Editing a minibinder against a halobacterial polyketide cyclase family protein

One arginine stands out at this binding site, a lone positive charge on a helical face lined with oily side chains. Strands and loops carrying several acidic residues form the rest of the site. The target is a polyketide cyclase/dehydrase and lipid transport protein from Halobacteria, possibly a single domain of it.

Target sequence: MHNVSVEKVISVPAKHVWTALDEFGHVSEYNPHVATSKIIDGPETGVGATRECVFEDGDRIEEEIIEYSPESNYTVEFIDVGSMPLKRNRVQISVEERGDATAVTMAATFKPKYGFFGTVMAKLMMESRFRKTFEEVLDGLEAYVIADREGNTERV

Starting binder: MSRLTEEEREEARRYRKRIPRRLERLGKEVKARYSDPEELEEAFAEALIAFYEEVKREVREAAARNPDNKVLRVLARHDVLFGPALPN

Predicted structure:
């Protein structure tokens, strides 16, 4: 098993960040790599919520929330890894208040395909790719929640 | 920013599906050539780097030869071996 963790402090209150993350079927709104997303089984959010994500490069995955703590964190597990060289993948995304800002953490636990070849691949290439991808997702999340907050502020 | 249609995404997906077979075959071929664990680890690392660069070059060269091909342009900009890793 391999672990990767990335944290970003987003200058938006935790409740606003959580609201975006809690819209589980709408991940395409902030993940720059996801072309489309939708709920395909279970509830819209919480344990059992299952989404399909189709990436800009054509790959497709299915993933399910397996652990859920409202306004705090949830863990997503791949049901269908698409064409990725993964046997298992779990990502916990969590929010924590930091004054008027939010620390958002993405923590993956994954197992590569191909035995020892896969172990070398994971250490050499995959861990750094996960980290870069998580940074890009968190940058997209930040841009999204800032824009969404500005729109909602106009309604107040 | 150029977005692919559903049909174009399916074409991209077919392209990407060929890579896992090549990667698996590479691992088996290297494993068959070495028995010492330290030599095997180094050989895997070298083979992975070379394969990753080869795949990137193949896609970039195909896109350059076909500049109007939107699918190839998208594939050239993405990591076709590992993909975008994870949505969330």
């Amino acid at each position: 098993m391999h672990n990767v963790s990335v944290e970003k402090v987003i200058s938006v209150p935790a409740k606003h960040v959580w609201t975006a993350l809690d819209e589980f079927g709408h991940v395409s709104e902030y993940n720059p790599h996801v072309a489309t997303s939708k709920i395909i089984d279970g509830p819209e959010t919480g344990v059992g919520a299952t989404r399909e994500c189709v990436f800009e490069d054509g790959d497709r995955i299915e993933e399910e929330i397996i652990e859920y703590s409202p306004e705090s964190n949830y863990t997503v597990e791949f049901i269908d890894v698409g064409s990725m060289p993964l046997k298992r993948n779990r990502v916990q995304i969590s929010v924590e208040e930091r004054g008027d800002a939010t620390a958002v953490t993405m923590a993956a636990t994954f197992k590569p395909k191909y035995g020892f070849f896969g172990t070398v691949m994971a250490k050499l290439m995959m861990e750094s790719r996960f980290r870069k991808t998580f940074e890009e997702v968190l940058d997209g999340l930040e841009a999204y929640v800032i824009a969404d907050r500005e729109g909602n502020t106009e309604r107040v | 920013m150029s977005r692919l249609t559903e049909e174009e995404r399916e074409e991209a997906r077919r392209y990407r599906k060929r890579i896992p077979r090549r990667l698996e075959r590479l691992g088996k071929e290297v494993k068959a050539r070495y028995s010492d664990p330290e030599e095997l680890e180094e050989a895997f690392a070298e083979a992975l780097i070379a394969f990753y660069e080869e795949v990137k070059r193949e896609v970039r060269e195909a896109a350059a030869r076909n500049p109007d091909n939107k699918v190839l342009r998208v594939l050239a900009r993405h990591d076709v071996l590992f993909g975008p890793a994870l949505p969330n």

The binder has 88 residues, with three helices and a looping tail. Every structure and binding effect here is computed, and none is measured. Each design applies its edits to the current lead, initially the starting binder, and is judged against it. Edited residues always belong to the binder.

Problem 1. A12 in helix 1 grazes target D57 and G58, and L75 in helix 3 grazes D57. Rate A12L with L75M as positive, negative or null for predicted affinity.

Solution. Strongly negative, most likely. The model finds no reliable way to dock this binder. Such light contacts do not explain the loss, and neither edit can be singled out.

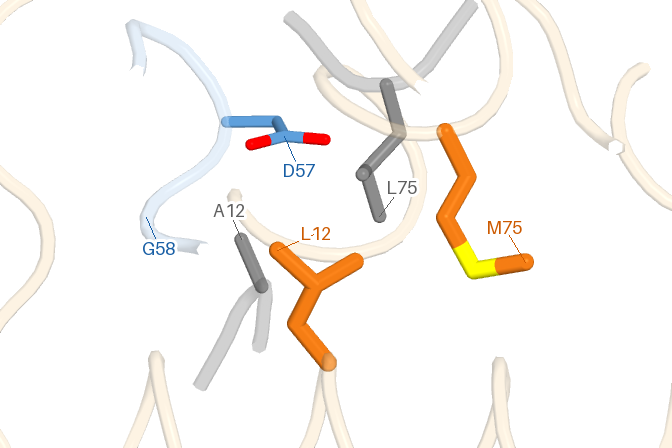
A12L and L75M near target D57 and G58, with old side chains gray, new ones orange and target residues blue. Throughout, dashed lines are the polar contacts of just the one model drawn; the description keeps to bonds found in a majority of the models.

Problem 2. F82 in the tail nestles among target P85, M121, M125, M126 and R129. Estimate whether F82I improves, impairs or maintains predicted binding.

Solution. It is predicted to impair binding. Isoleucine keeps M125, M126 and R129 but loses P85 and M121. A short, branched side chain probably cannot span this hollow.

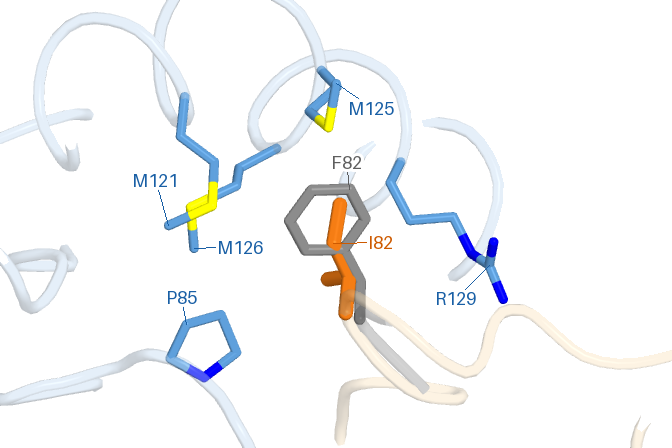
F82I among target P85, M121, M125, M126 and R129.

Problem 3. R13 in helix 1 hydrogen-bonds to the backbone of target G58, and F82 occupies the same hollow. True or false: R13A with F82M strengthens predicted binding.

Solution. False; predicted binding is essentially unchanged. A13 gives up the hydrogen bond, while M82 touches target P85, M126, R129 and F130. Flexible methionine still reaches P85, which may be why it is tolerated.

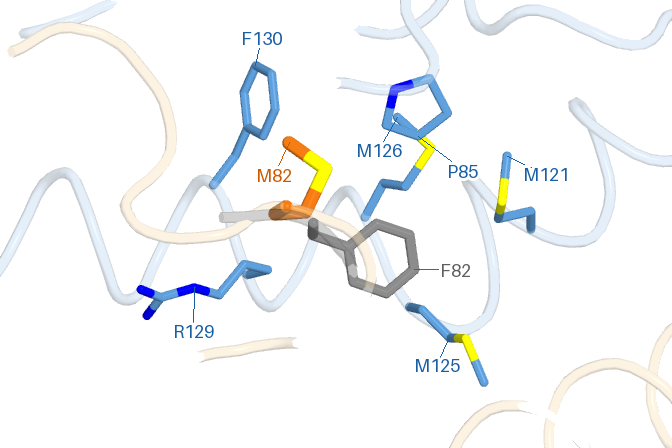
F82M with target P85, M126, R129 and F130.

Problem 4. L75 skims target D57, while L86 in the tail lies against target F78, N89, V91, F130 and F134. Is L75A with L86R positive, negative or null?

Solution. Strongly negative, by prediction, with no dependable bound structure. Burying a charge among phenylalanines is a plausible cause, though shrinking L75 could also disturb the binder's fold.

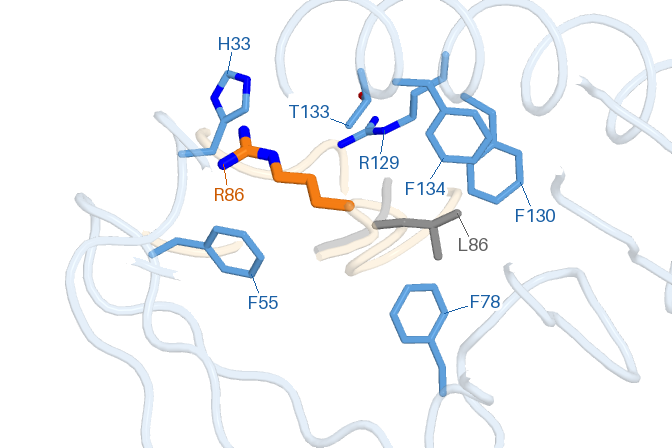
L86R near target F78, R129, F130 and F134.

Problem 5. R13 bonds to target G58, and L86 sits in that aromatic pocket. Estimate the effect of R13E with L86M on predicted binding.

Solution. The pair is expected to maintain it. E13 makes no lasting contact, and M86 shifts to target M84, M126, R129 and F130. The arginine again looks dispensable, and the tail seems able to resettle around another hydrophobic residue.

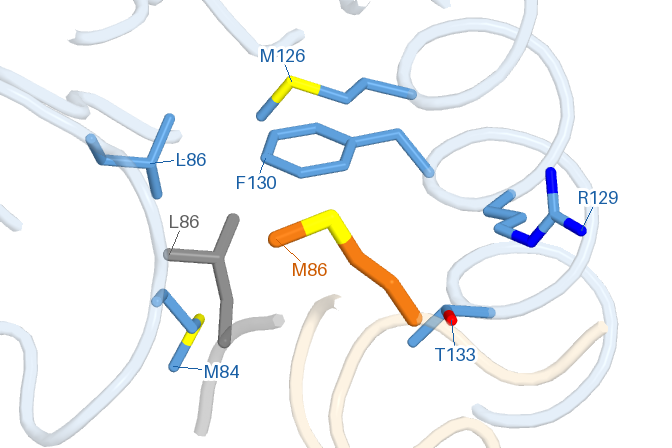
L86M near target M84, M126, R129 and F130, with the old binder overlaid on the new pose.

Problem 6. G27 in helix 1 brushes target F117, and F44 in helix 2 rests on target F116, F117 and V120. True or false: G27A with F44S strengthens predicted binding.

Solution. True, predicted binding improves, and both edits enter the current lead. A27 meets target Y114 and F117, S44 keeps F117 and V120, and binder V30 now reaches F117 too. Alanine suits a helix, and removing a bulky ring may let F117 settle between the binder's helices. The shares of credit are unknown.

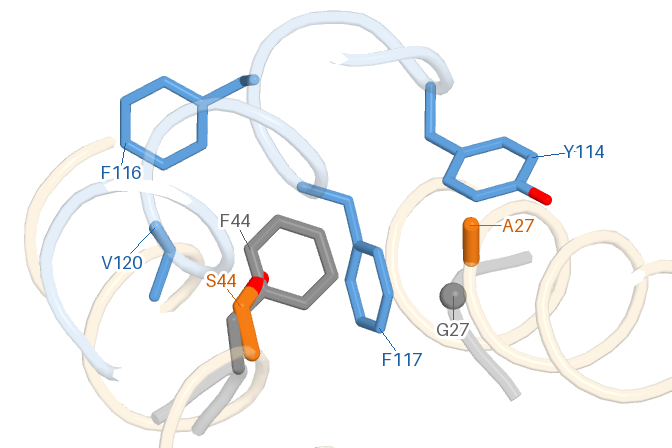
G27A and F44S around target Y114, F116, F117 and V120.

Problem 7. L48 in helix 2 touches target F117, V120, M121, L124 and M125, while L86 now lies by target M84 and F130. Rate L48F with L86F for predicted affinity.

Solution. Negative, most likely. F48 loses V120 and L124, and F86 lies against target R129 and F130. Binder P20 and V30 also lose contacts, so a ring at 48 may be wedging helix 1 away, though the effect is not isolated.

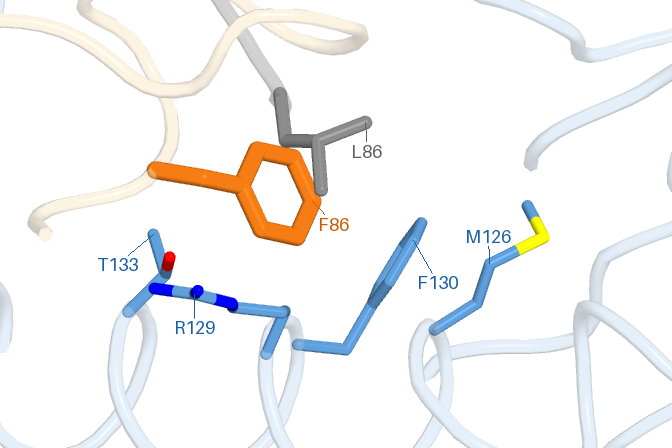
L86F near target R129 and F130, with the old binder overlaid on the new pose.

Problem 8. In the tail, H78 grazes target E56, and P87 now contacts target F78, N89, V91, F130 and F134. Does H78T with P87M improve, impair or maintain predicted binding?

Solution. The pair is predicted to improve binding, and both edits carry forward. T78 rests against target D57, M87 keeps F130 and F134, and binder R16 regains target D59. Threonine may fit the acidic loop better, and methionine suits aromatic neighbors, but either could be responsible.

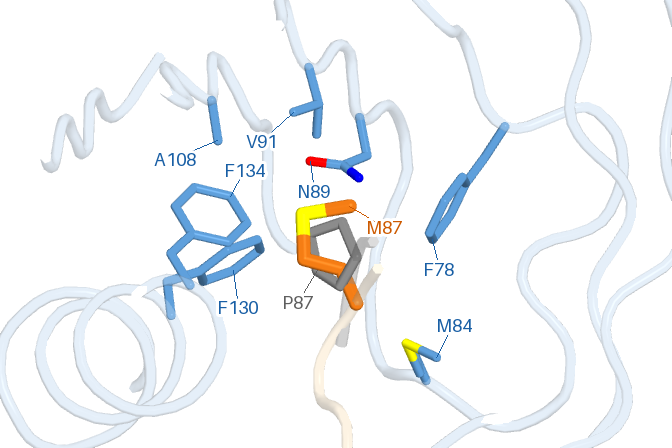
P87M near target F78, V91, F130 and F134.

Problem 9. L23 in helix 1 leans on target Y114 and F117. P84 in the tail touches target D57 and makes a backbone hydrogen bond to target H33. True or false: L23N with P84Q strengthens predicted binding.

Solution. False; predicted binding gets much weaker, and no trustworthy complex emerges. Asparagine is a poor partner for an oily aromatic patch, and losing proline may loosen the tail as well.

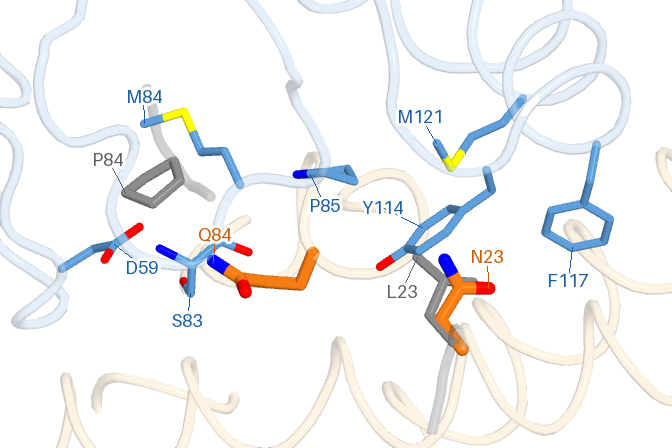
L23N and P84Q overlaid on the earlier pose, near target D59, P85, Y114 and F117.

Problem 10. A12 sits at the edge of target D57 and G58, and E41 in helix 2 touches target F116. Rate A12E with E41R as positive, negative or null for predicted affinity.

Solution. Negative, most likely. Both new residues keep the old neighbors, while binder R9 loses target G58. Repulsion between E12 and target D57 is possible, but the contacts do not settle it.

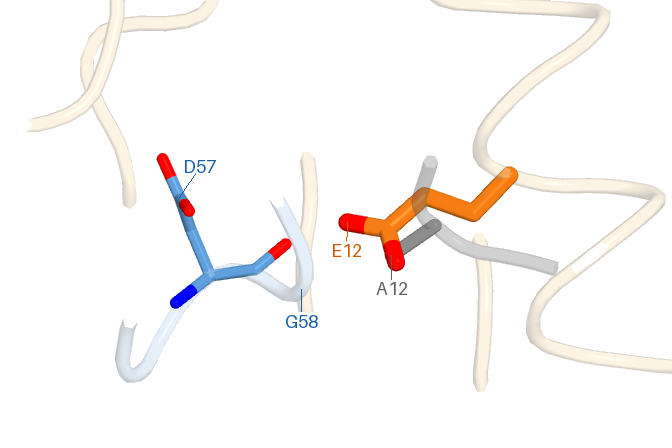
A12E beside target D57 and G58.

Problem 11. In helix 2, P37 brushes target F116 and E41 rests against it. Estimate how P37M with E41Y affects predicted binding.

Solution. It is expected to maintain binding, and the current lead stays. Both new side chains touch F116, and Y41 also reaches target V120. Extra hydrophobic contact at this rim appears to add little.

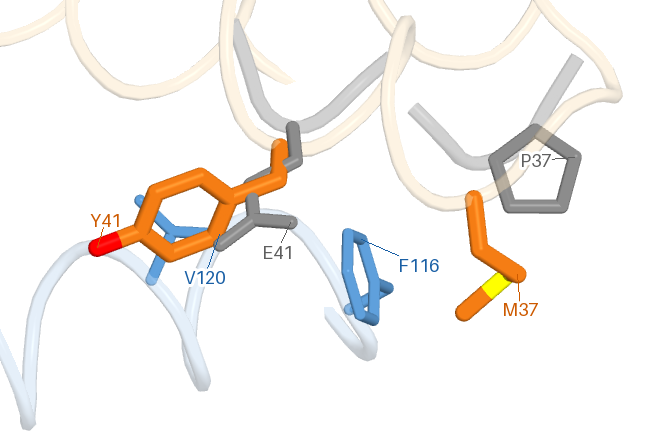
P37M and E41Y with target F116 and V120.

Problem 12. V30 in helix 1 touches target F117, and L40 in helix 2 touches target F116. True or false: V30A with L40Q strengthens predicted binding.

Solution. False; predicted binding gets much weaker. Neither new residue holds a contact, binder L23 loses F117, and binder Y52 loses target M125. The original pair probably helps enclose the two rings and may also hold the binder's helices together.

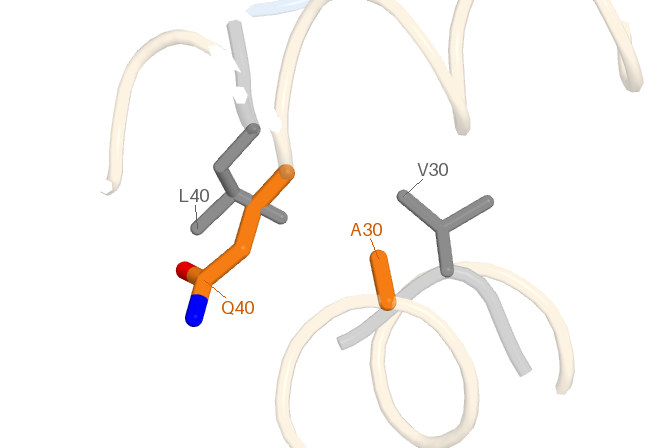
V30A and L40Q with the old binder overlaid on the new pose, and no target residue near enough to draw.

Problem 13. P84 contacts target H33 and D57, and its neighbor A85 touches target F55. Rate P84Y with A85L for predicted affinity.

Solution. Negative, most likely. Y84 moves to target F55 and M84, L85 moves to target F130, and both make backbone hydrogen bonds to target T133. The bulkier pair seems to reroute the tail, and the new bonds evidently do not compensate.

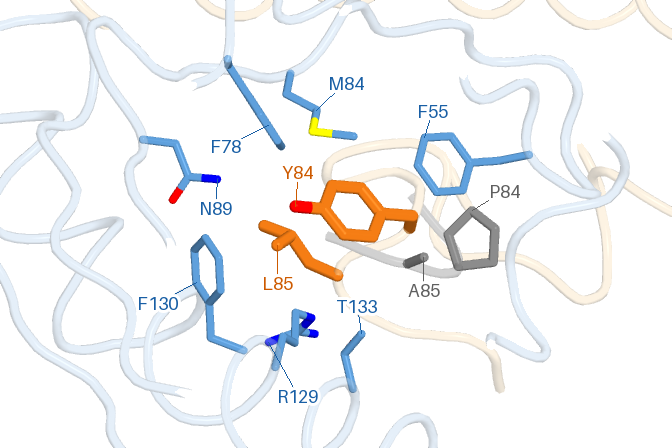
P84Y and A85L near target F55, M84, F130 and T133.

Problem 14. In the current lead, F82 still contacts target P85, M121, M125, M126 and R129. Estimate whether F82I improves, impairs or maintains predicted binding in this setting.

Solution. It is again predicted to impair binding. P85 and M121 drop away, and binder L48 and Y52 lose target M125. The same edit, made alone in two backgrounds, supports the inference that this position needs reach.

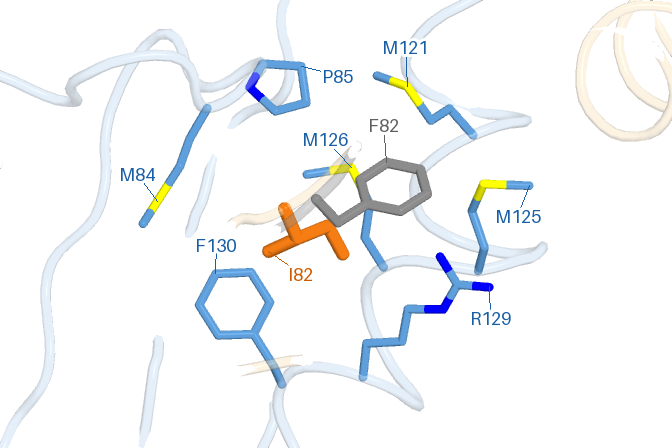
F82I with target P85, M121, M125, M126 and R129.

Problem 15. E41 touches target F116, and M87 lies against target F130 and F134. True or false: E41K with M87P strengthens predicted binding.

Solution. False; predicted binding is essentially unchanged. K41 keeps F116, while P87 only skims target E63, F78, N89, V91 and F134. Unless the edits offset each other, methionine at 87 is not essential, and position 41 tolerates a positive charge.

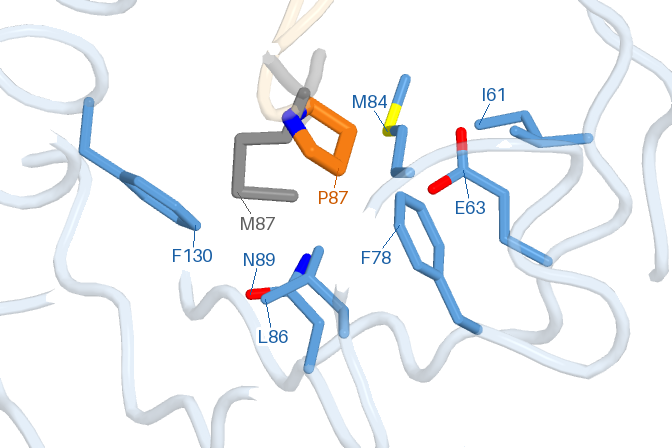
M87P near target E63, F78, N89 and F130.

Problem 16. L23 contacts target Y114 and F117, and L48 contacts target F117, V120, M121 and M125. Is L23P with L48D positive, negative or null for predicted affinity?

Solution. Strongly negative, most likely; the model cannot place the binder with any certainty. Proline disrupts a helix, and aspartate brings a charge to an oily face. Either might be enough.

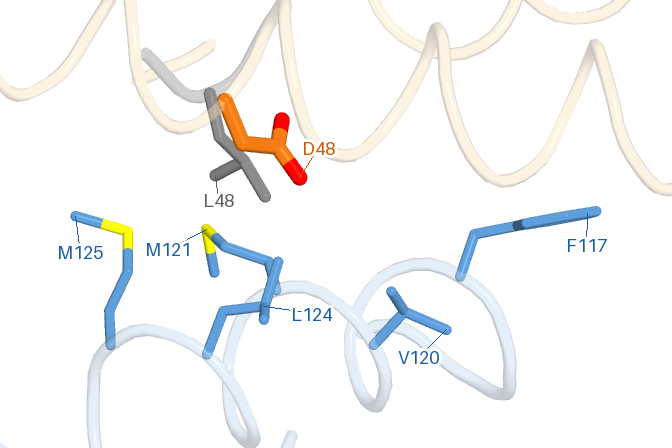
L48D facing target F117, V120, M121, L124 and M125.

Problem 17. P20 in helix 1 touches target S83 and makes a backbone hydrogen bond to target Y114. Estimate whether P20H improves, impairs or maintains predicted binding.

Solution. It is predicted to improve binding, and H20 joins the current lead. Histidine gives up the Y114 bond but stays against S83 and hydrogen-bonds to its backbone, which proline's side chain cannot do. Removing a proline may also steady the helix. This gain belongs to a single edit.

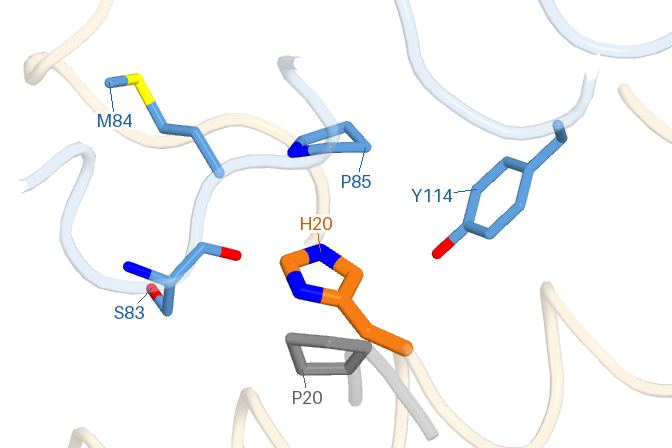
P20H near target S83, M84, P85 and Y114.

Problem 18. Y52 in helix 2 touches target M125 and hydrogen-bonds to target R129. Binder L86 contacts target M84, L86 and F130. True or false: Y52E with L86F strengthens predicted binding.

Solution. True, predicted binding improves, and both edits are kept. E52 retains M125 and forms a salt bridge with R129. F86 lies against target M84 and P85, with a backbone hydrogen bond to target N89. Charge pairing is an attractive explanation but is not isolated. L86F also appears in the weaker design 7, so its value may depend on context.

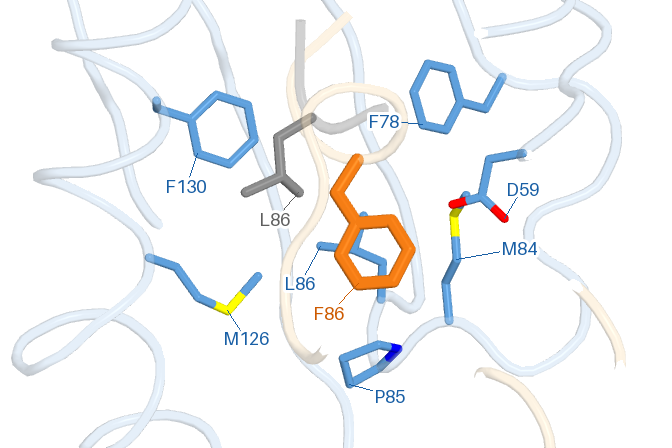
L86F near target F78, M84, P85 and F130.

Design 18 is the best overall, carrying P20H, G27A, F44S, Y52E, H78T, L86F and P87M. It is predicted to bind far better than the starting binder, with a confidently modelled interface.

Final binder: MSRLTEEEREEARRYRKRIHRRLERLAKEVKARYSDPEELEEASAEALIAFEEEVKREVREAAARNPDNKVLRVLARTDVLFGPAFMN

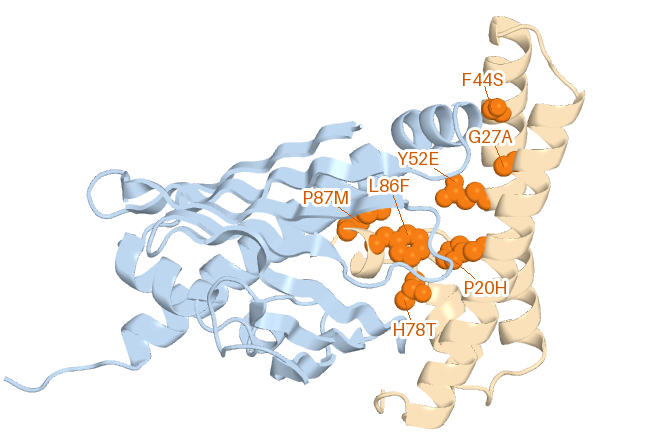
The final complex, with the target pale blue, the binder pale orange and side chains that differ from the start as orange spheres.

The predictions favor a hydrophobic cradle for target Y114, F116, F117 and the adjoining helical face. Binder L23, V30, L40 and L48 supply it, with small residues at 27 and 44. At 82 they favor a side chain long enough to reach target P85, such as phenylalanine or methionine.

Around that core, the favored design matches polar partners. H20 bonds to target S83, E52 and D79 pair with target R129, and R16 pairs with target D57 and D59, while T78 rests beside D57. The tail keeps P84 and A85, followed by hydrophobic residues at 86 and 87. Positions 13, 37 and 41 look more forgiving.

The clearest thing to avoid is isoleucine at 82. On the less certain evidence of paired edits, the predictions also disfavor polar or charged replacements in the cradle, proline at 23, phenylalanine at 48, arginine at 86, bulk at 84 and 85, and changes to A12 or L75.